# A minibinder against the helical face of a COX assembly protein

The binder covers a largely helical surface on the COX assembly mitochondrial protein from Mesangiospermae. This surface combines leucines, valines, alanines and a tyrosine with several basic side chains and a short loop between helices. The sequence used here may be a single domain of the protein.

Target sequence: MGYIQEARENHVKKKVEEALRSKMKQKALKECGELTSKYAQCASGRTLSVVWQCRKQAKELNNCLHQL

Starting binder, 80 residues: NKKERKLKILLKIFTAHFKLIVGEEEAEELEDEYVEKAKKVIEKIIDENDDDEDEEEVIKKLTKKASLKMVKIIVDVVFN

Predicted starting complex, target first:
Amino acid sequence: MGYIQEARENHVKKKVEEALRSKMKQKALKECGELTSKYAQCASGRTLSVVWQCRKQAKELNNCLHQL
Amino acid sequence: NKKERKLKILLKIFTAHFKLIVGEEEAEELEDEYVEKAKKVIEKIIDENDDDEDEEEVIKKLTKKASLKMVKIIVDVVFN
């Protein structure tokens, strides 16, 4: 029964990992949500100028995403 | 082919935003996954906005509509 129990435990570990990854995505969207919206507002309607005009917003969002 | 050209232009724009937010190095590592997800979102947006307006005006309109979805794809790819 060791092999069957081990396989069952490995399946549970995989499900837990998937749930944690989903929670991290939700947490990132919540904690960085204002910065996400701020970048999206800056980028809205801009095409080529976004590299110049939204650099600060992009950096702030990048910093937020990397702190998680 | 109008749809294909719109897709190309919008994907270029989405990728520029991706590189700007995550940096060139990380963007290169995740580009294939980002492009796959971005393509699906862009195709859906193009299909939902069926008009024959001037290409520049359509691209501007779709970029505005897609901006939040685009950033959400970037977050999804970074944490995948």

At the start, binder helix 1 places H17, L20 and I21 against a patch formed by target Y39, V50, V51, A58 and L61. Binder helix 3 runs from target G45 past A40 and T36 to K25, A28 and L65.

Every gain, loss or lack of change described here is a computational estimate, as is every structure, and none is measured. Each design is made from, and compared with, the working design, meaning the best one so far.

## The central tyrosine and the leucine patch

The first design carries H17Y in helix 1, and predicted binding is sharply reduced. H17 hydrogen-bonds to target Y39 and rests against V50, whereas the tyrosine variant cannot be placed reliably on the target. The longer aromatic side chain may not fit beside target Y39.

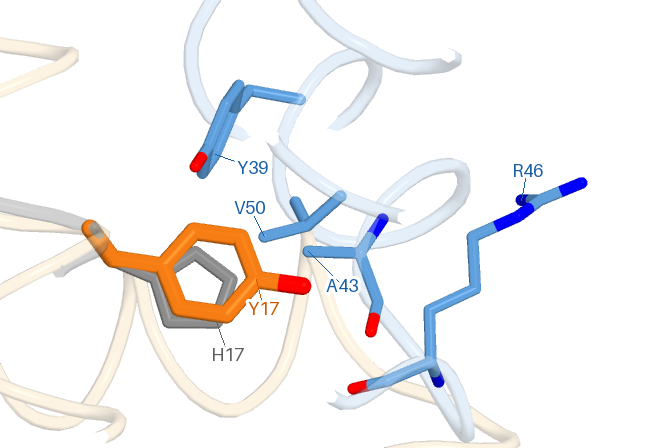
H17Y overlaid on the earlier pose, with the old side chain in gray, the new one in orange, and target Y39, A43, R46 and V50 in blue. Here and below, any dashes link polar atoms that lie close in one sampled model; some don't hold up in repeat predictions, and the text doesn't count them.

With V75I in helix 3, the modelled interface improves. Valine contacts target L29 and L65, while isoleucine packs against L65 alone. Its extra carbon may fill this hydrophobic spot better, although the contacts themselves do not explain the gain. V75I enters the working design.

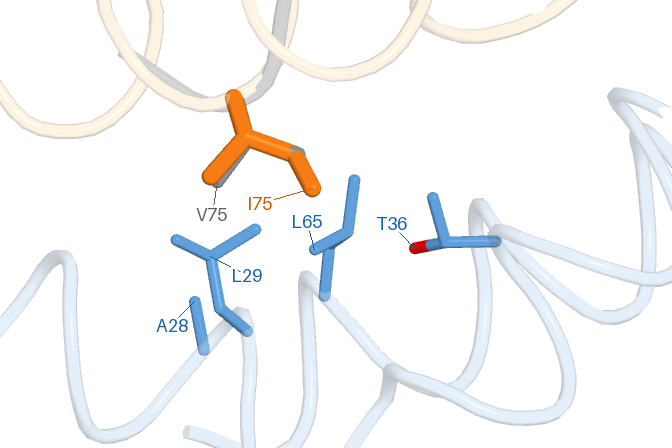
V75I beside target A28, L29, T36 and L65.

L68E+N80F changes helix 3 and the binder's C-terminus, and predicted affinity falls steeply. Binder L68 lies against target A40, but glutamate only grazes S37 and A40. F80 gains packing on target R21, which asparagine hardly reaches. Elsewhere, binder V71 picks up target L61 and binder F79 loses target A28. Putting a charge against a small nonpolar surface is a plausible cost, but neither mutation is tested alone.

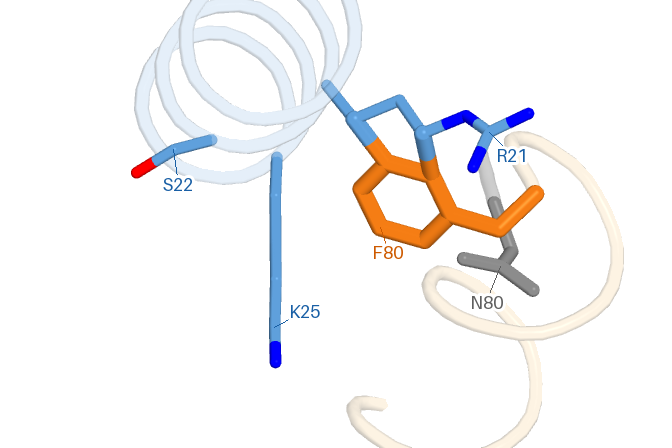
N80F with target R21, S22 and K25.

Back in helix 1, H17Q+L20D outperforms the working design in silico. Q17 stays against target Y39 and V50 but lacks the histidine's hydrogen bond to Y39 and its contact with A43. D20 keeps target A58 while giving up Y39 and V50.

The gains appear elsewhere. Binder K12 meets target L48, and binder T63 and K64 engage target G45 through a backbone hydrogen bond and packing, respectively, although binder S67 loses its bond to the A40 backbone. A small shift in how the binder sits may account for the result. Both mutations are carried forward.

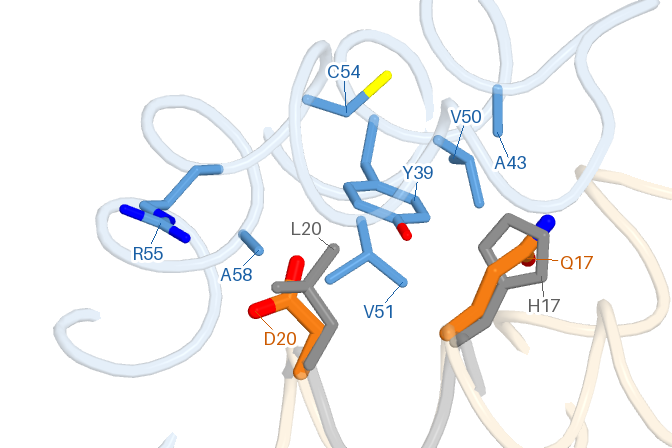
H17Q+L20D among target Y39, A43, V50, V51, C54, R55 and A58.

## The flank of helix 1 and the face of helix 3

A16M+D76Y alters both contacting helices, and the modelled interface deteriorates badly. Beforehand, binder A16 just brushes target L48 and V51, and binder D76 forms a salt bridge with target K25. The variant has no dependable bound arrangement. Added bulk at 16 and the lost charge at 76 could each contribute.

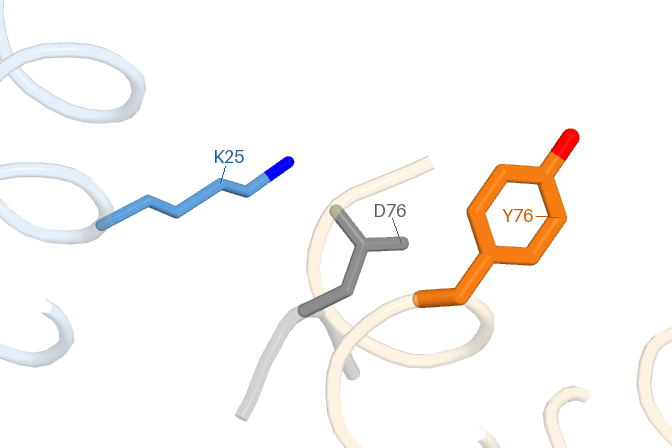
D76Y superimposed on the earlier pose near target K25.

A16L on its own also greatly reduces predicted binding. Leucine might seem a natural partner for target L48 and V51, which the alanine scarcely contacts, yet no convincing complex emerges. Together with the methionine design, this suggests that position 16 has little room: a light contact need not mean an empty pocket.

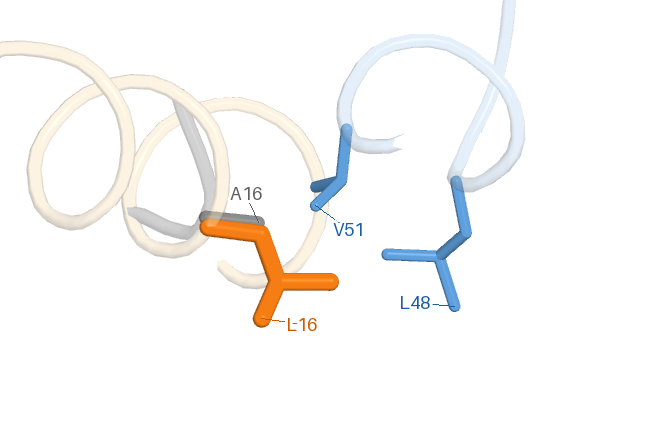
A16L on the earlier pose, next to target L48 and V51.

The helix 3 pair L68N+K72V underperforms in silico by a wide margin. In the working design, binder L68 covers target T36 and A40, and binder K72 sits at the edge of target L29. The new contacts cannot be assigned with confidence. Asparagine removes nonpolar surface, and both replacements favor helices less than the originals, so packing or helix stability may suffer.

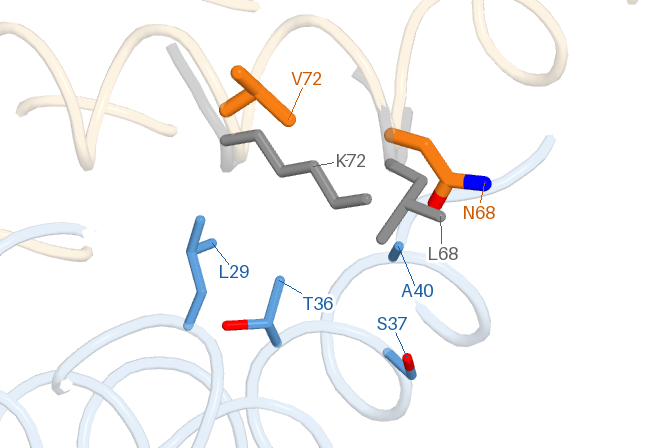
L68N+K72V overlaid on the earlier pose with target L29, T36, S37 and A40.

For T63D+L68V, predicted affinity drops heavily. Binder T63 hydrogen-bonds to the backbone of target G45 and binder L68 contacts T36 and A40, but the variant's placement is uncertain. Aspartate cannot donate a hydrogen bond as the threonine hydroxyl can, and valine has less reach than leucine. Either difference could matter.

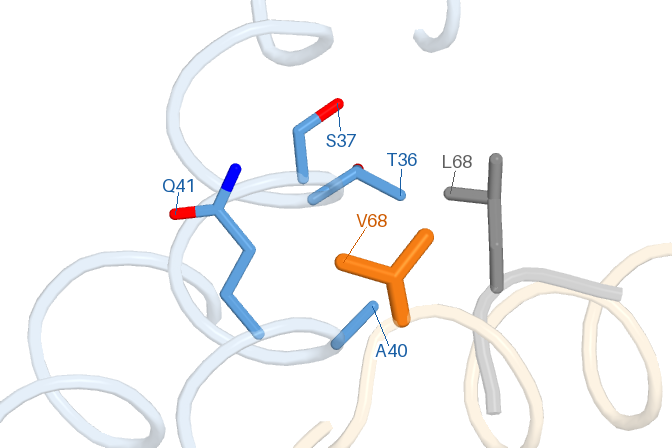
L68V set on the earlier pose beside target T36, S37, A40 and Q41.

## The rim of the interface

G23I, in the loop after helix 1, makes the modelled interface much worse. The glycine makes only glancing contact with target N62, and the isoleucine variant finds no reliable position. The contacts offer little explanation. Glycine may allow a turn that a branched residue cannot easily adopt.

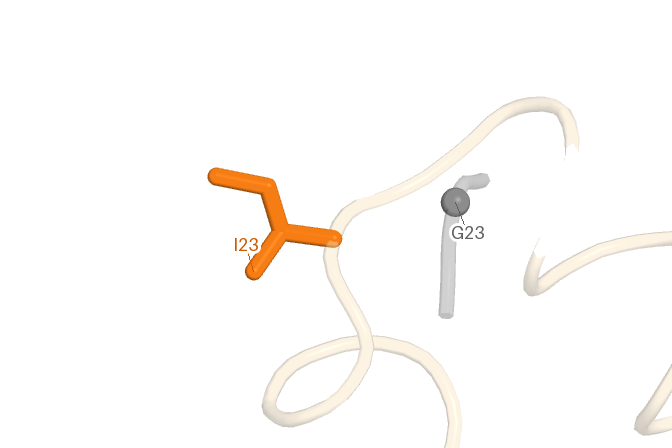
G23I on the earlier pose, with no target residue near enough to draw.

With K72L alone in helix 3, predicted binding is strongly reduced. The lysine hardly touches target L29, and although leucine would suit that neighbor chemically, the variant gives no trustworthy complex. So slight a contact does not explain so large a loss.

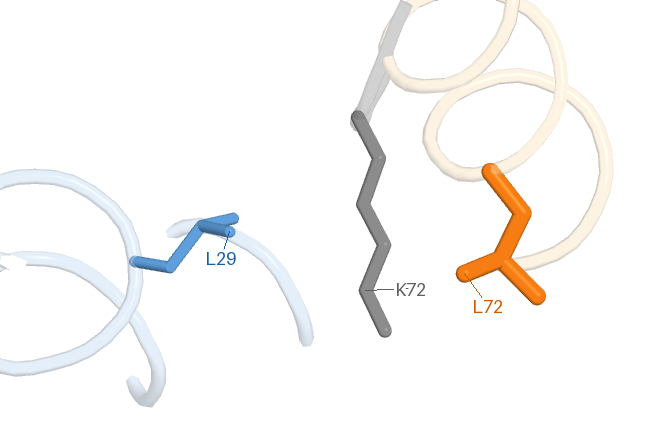
K72L superimposed on the earlier pose near target L29.

One helical turn along, D76N causes a large fall in predicted affinity. The aspartate pairs with target K25, while the asparagine variant has no well-defined bound position. Because asparagine is nearly the same size but neutral, the negative charge is probably what matters. The earlier design containing D76Y fits this reading.

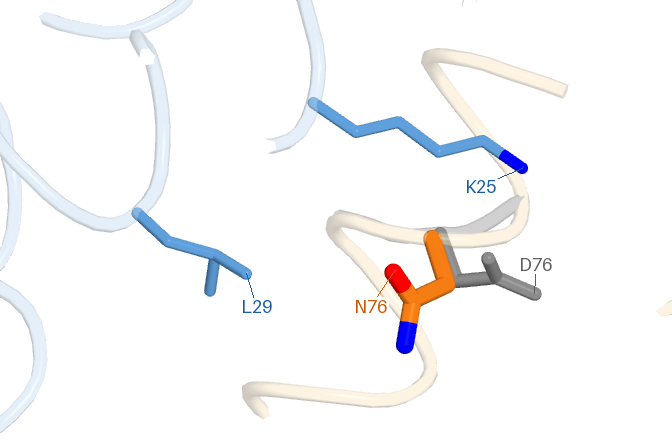
D76N and target K25.

## The end of helix 1

D20P+I21V underperforms severely in silico. Binder D20 rests on target A58, and binder I21 nestles among Y39, A58 and L61 while making a backbone hydrogen bond with N62. The variant's contacts are too uncertain to describe. Proline lacks the amide hydrogen that a helix normally uses, making it the likelier cause, though this pair cannot separate the two effects.

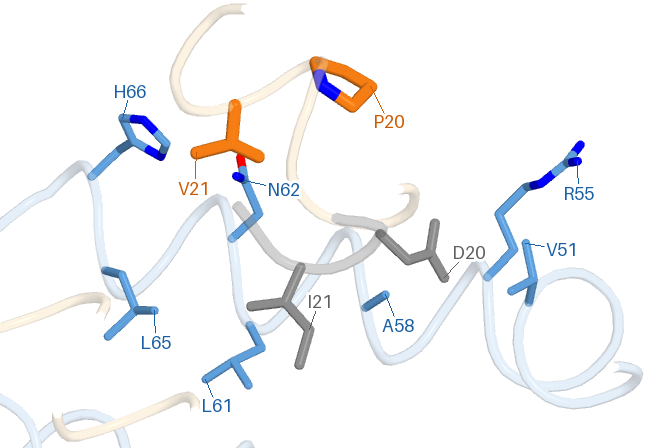
D20P+I21V overlaid on the earlier pose with target V51, R55, A58, L61, N62, L65 and H66.

With I21M+N80H, the modelled interface deteriorates markedly. M21 retains the packing against target Y39, A58 and L61 but loses the backbone hydrogen bond with N62. At the C-terminus, N80 skims target R21 and K25, and H80 skims only R21.

Other binder residues rearrange: D20 trades target A58 for V51 and a salt bridge with R55, S67 regains its bond to target A40, and K12 leaves target L48. New polar contacts evidently do not guarantee a better prediction, and the loss cannot be assigned to either mutation.

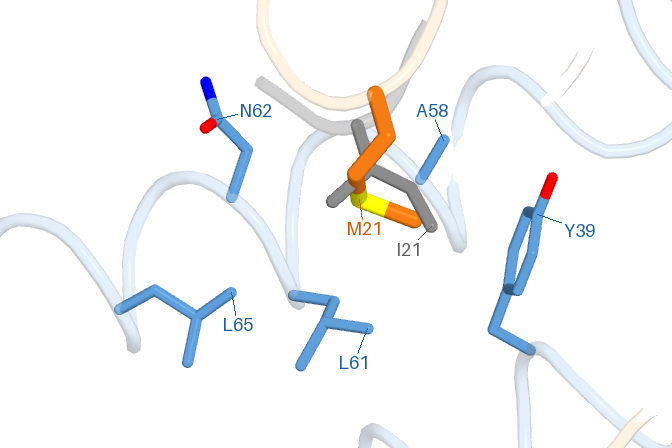
I21M among target Y39, A58, L61, N62 and L65.

Next comes D20L+K72L, and predicted affinity rises. The restored L20 packs against target V51, R55 and A58, where aspartate reaches only A58. L72 remains peripheral, lightly touching target L29 and T36. Binder Q17 now hydrogen-bonds to target Y39, and binder S67 bonds to the A40 backbone and contacts S44, while binder K12 loses target L48.

This design differs from the unfavorable K72L single mutant only at position 20, so leucine there is responsible for the recovery, plausibly through broader nonpolar packing. Whether L72 itself helps is unresolved. Both mutations join the working design.

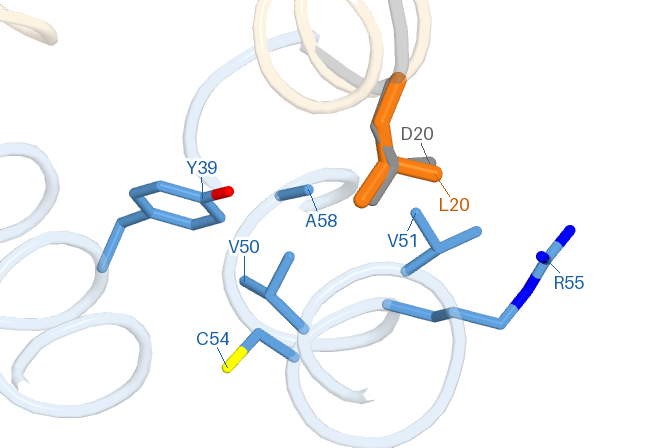
D20L with target Y39, V50, V51, C54, R55 and A58.

## Helix 3 at the target loop

K60Y+K64Y puts two aromatic rings on helix 3, and predicted binding is reduced. Position 60 stays marginal, near target G45 and T47 as lysine and G45 and R46 as tyrosine. Position 64 leaves target G45 to pack against A40 and Q41 and hydrogen-bond to S37.

Binder L72 and D76 gain packing on target L29 and K25, respectively. However, binder T63 and S67 lose their bonds to the target backbone, and S67 also loses target S44. The new tyrosine contacts may come at the expense of a close fit along the loop.

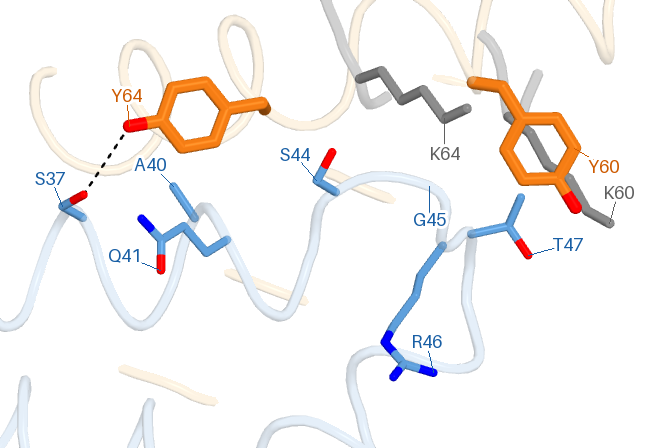
K60Y+K64Y beside target S37, A40, Q41, S44, G45, R46 and T47.

The T63Q design underperforms in silico. Threonine hydrogen-bonds to the backbone of target G45, whereas glutamine bonds to the backbone of A43, G45 and R46 and lies against S44 and G45. Binder D76 gains packing on target K25, and binder S67 loses its packing on A40. The richer contacts do not explain the decline, though holding a longer, more flexible side chain in place may carry a cost.

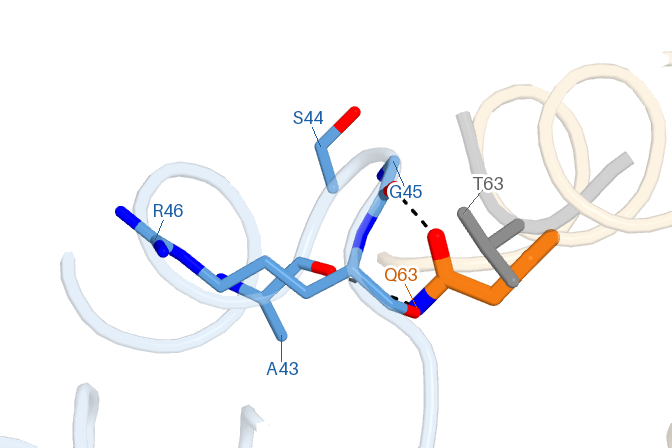
T63Q with target A43, S44, G45 and R46.

## The isoleucines of helix 1

I21V leaves predicted binding essentially unchanged. Valine gives up target A58 but keeps Y39, L61 and the backbone hydrogen bond with N62. A smaller branched side chain therefore seems sufficient. This also points toward proline as the problem in D20P+I21V, although the surrounding sequence has since changed. The working design retains I21.

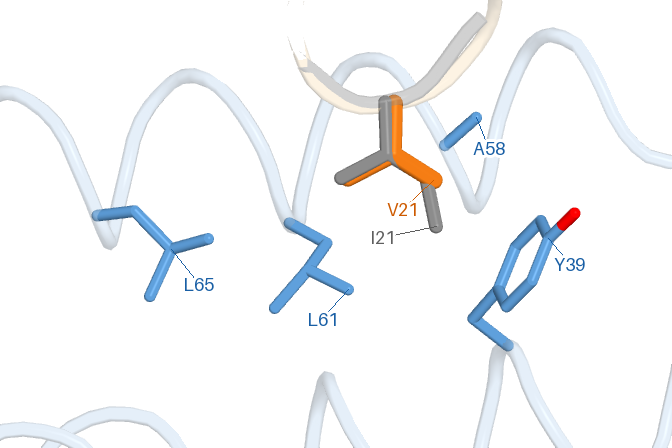
I21V among target Y39, A58, L61 and L65.

With I13L+I21H, predicted affinity falls sharply. Binder I13 contacts target T47 and binder I21 occupies the patch around Y39, A58 and L61, but the variant yields no credible placement. A polar ring probably suits that nonpolar patch poorly, though a contribution from I13L cannot be excluded.

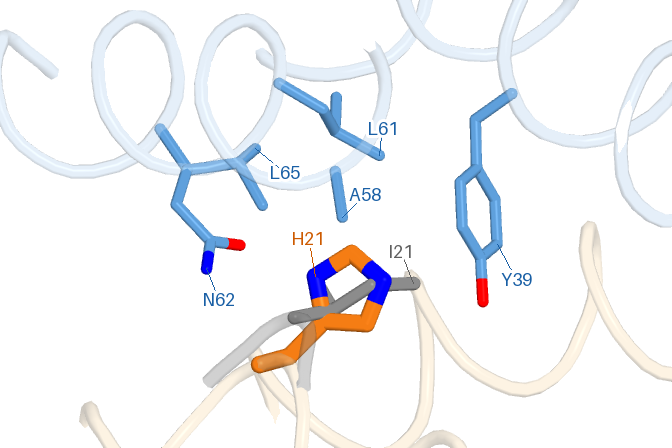
I21H overlaid on the earlier pose with target Y39, A58, L61, N62 and L65.

## The interface as a whole

The best design overall is the one produced by D20L+K72L. It differs from the start by H17Q+K72L+V75I, since position 20 is leucine again. It far outperforms the starting binder in silico, and its interface is predicted with confidence.

Final sequence: NKKERKLKILLKIFTAQFKLIVGEEEAEELEDEYVEKAKKVIEKIIDENDDDEDEEEVIKKLTKKASLKMVLIIIDVVFN

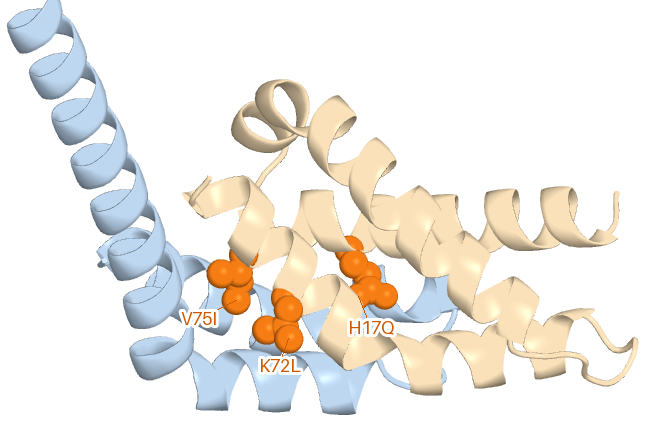
The whole final complex, with the target in pale blue, the binder in pale orange and the side chains that differ from the start as orange spheres.

On helix 1, the predictions favor a close, mostly nonpolar fit around target Y39. Binder Q17 supplies a hydrogen bond to that tyrosine, L20 covers target V51, R55 and A58, and I13 meets target T47. Position 21 is best served by a branched hydrophobic residue, isoleucine or valine. Aspartate at 20 is accommodated alongside binder K72 but fares poorly alongside L72.

On helix 3, they favor small hydroxyl side chains at binder 63 and 67, which bond to the target backbone at G45 and A40. Nonpolar residues follow: binder L68 and V71 lie over the region around target A40, I75 meets L29 and L65, and F79 sits among target M24, K25, A28, L65 and L68. An aspartate at binder 76 complements target K25.

The predictions argue against bulky replacements at binder 16 and 23, tyrosine at 17, glutamine at 63 and loss of the charge at 76. Proline at 20, methionine or histidine at 21, tyrosines at 60 and 64, and replacements of binder L68 also look unfavorable, though that evidence comes only from paired mutations. Overall, the modelled interface rewards keeping both helices well seated more than adding contacts at any one residue.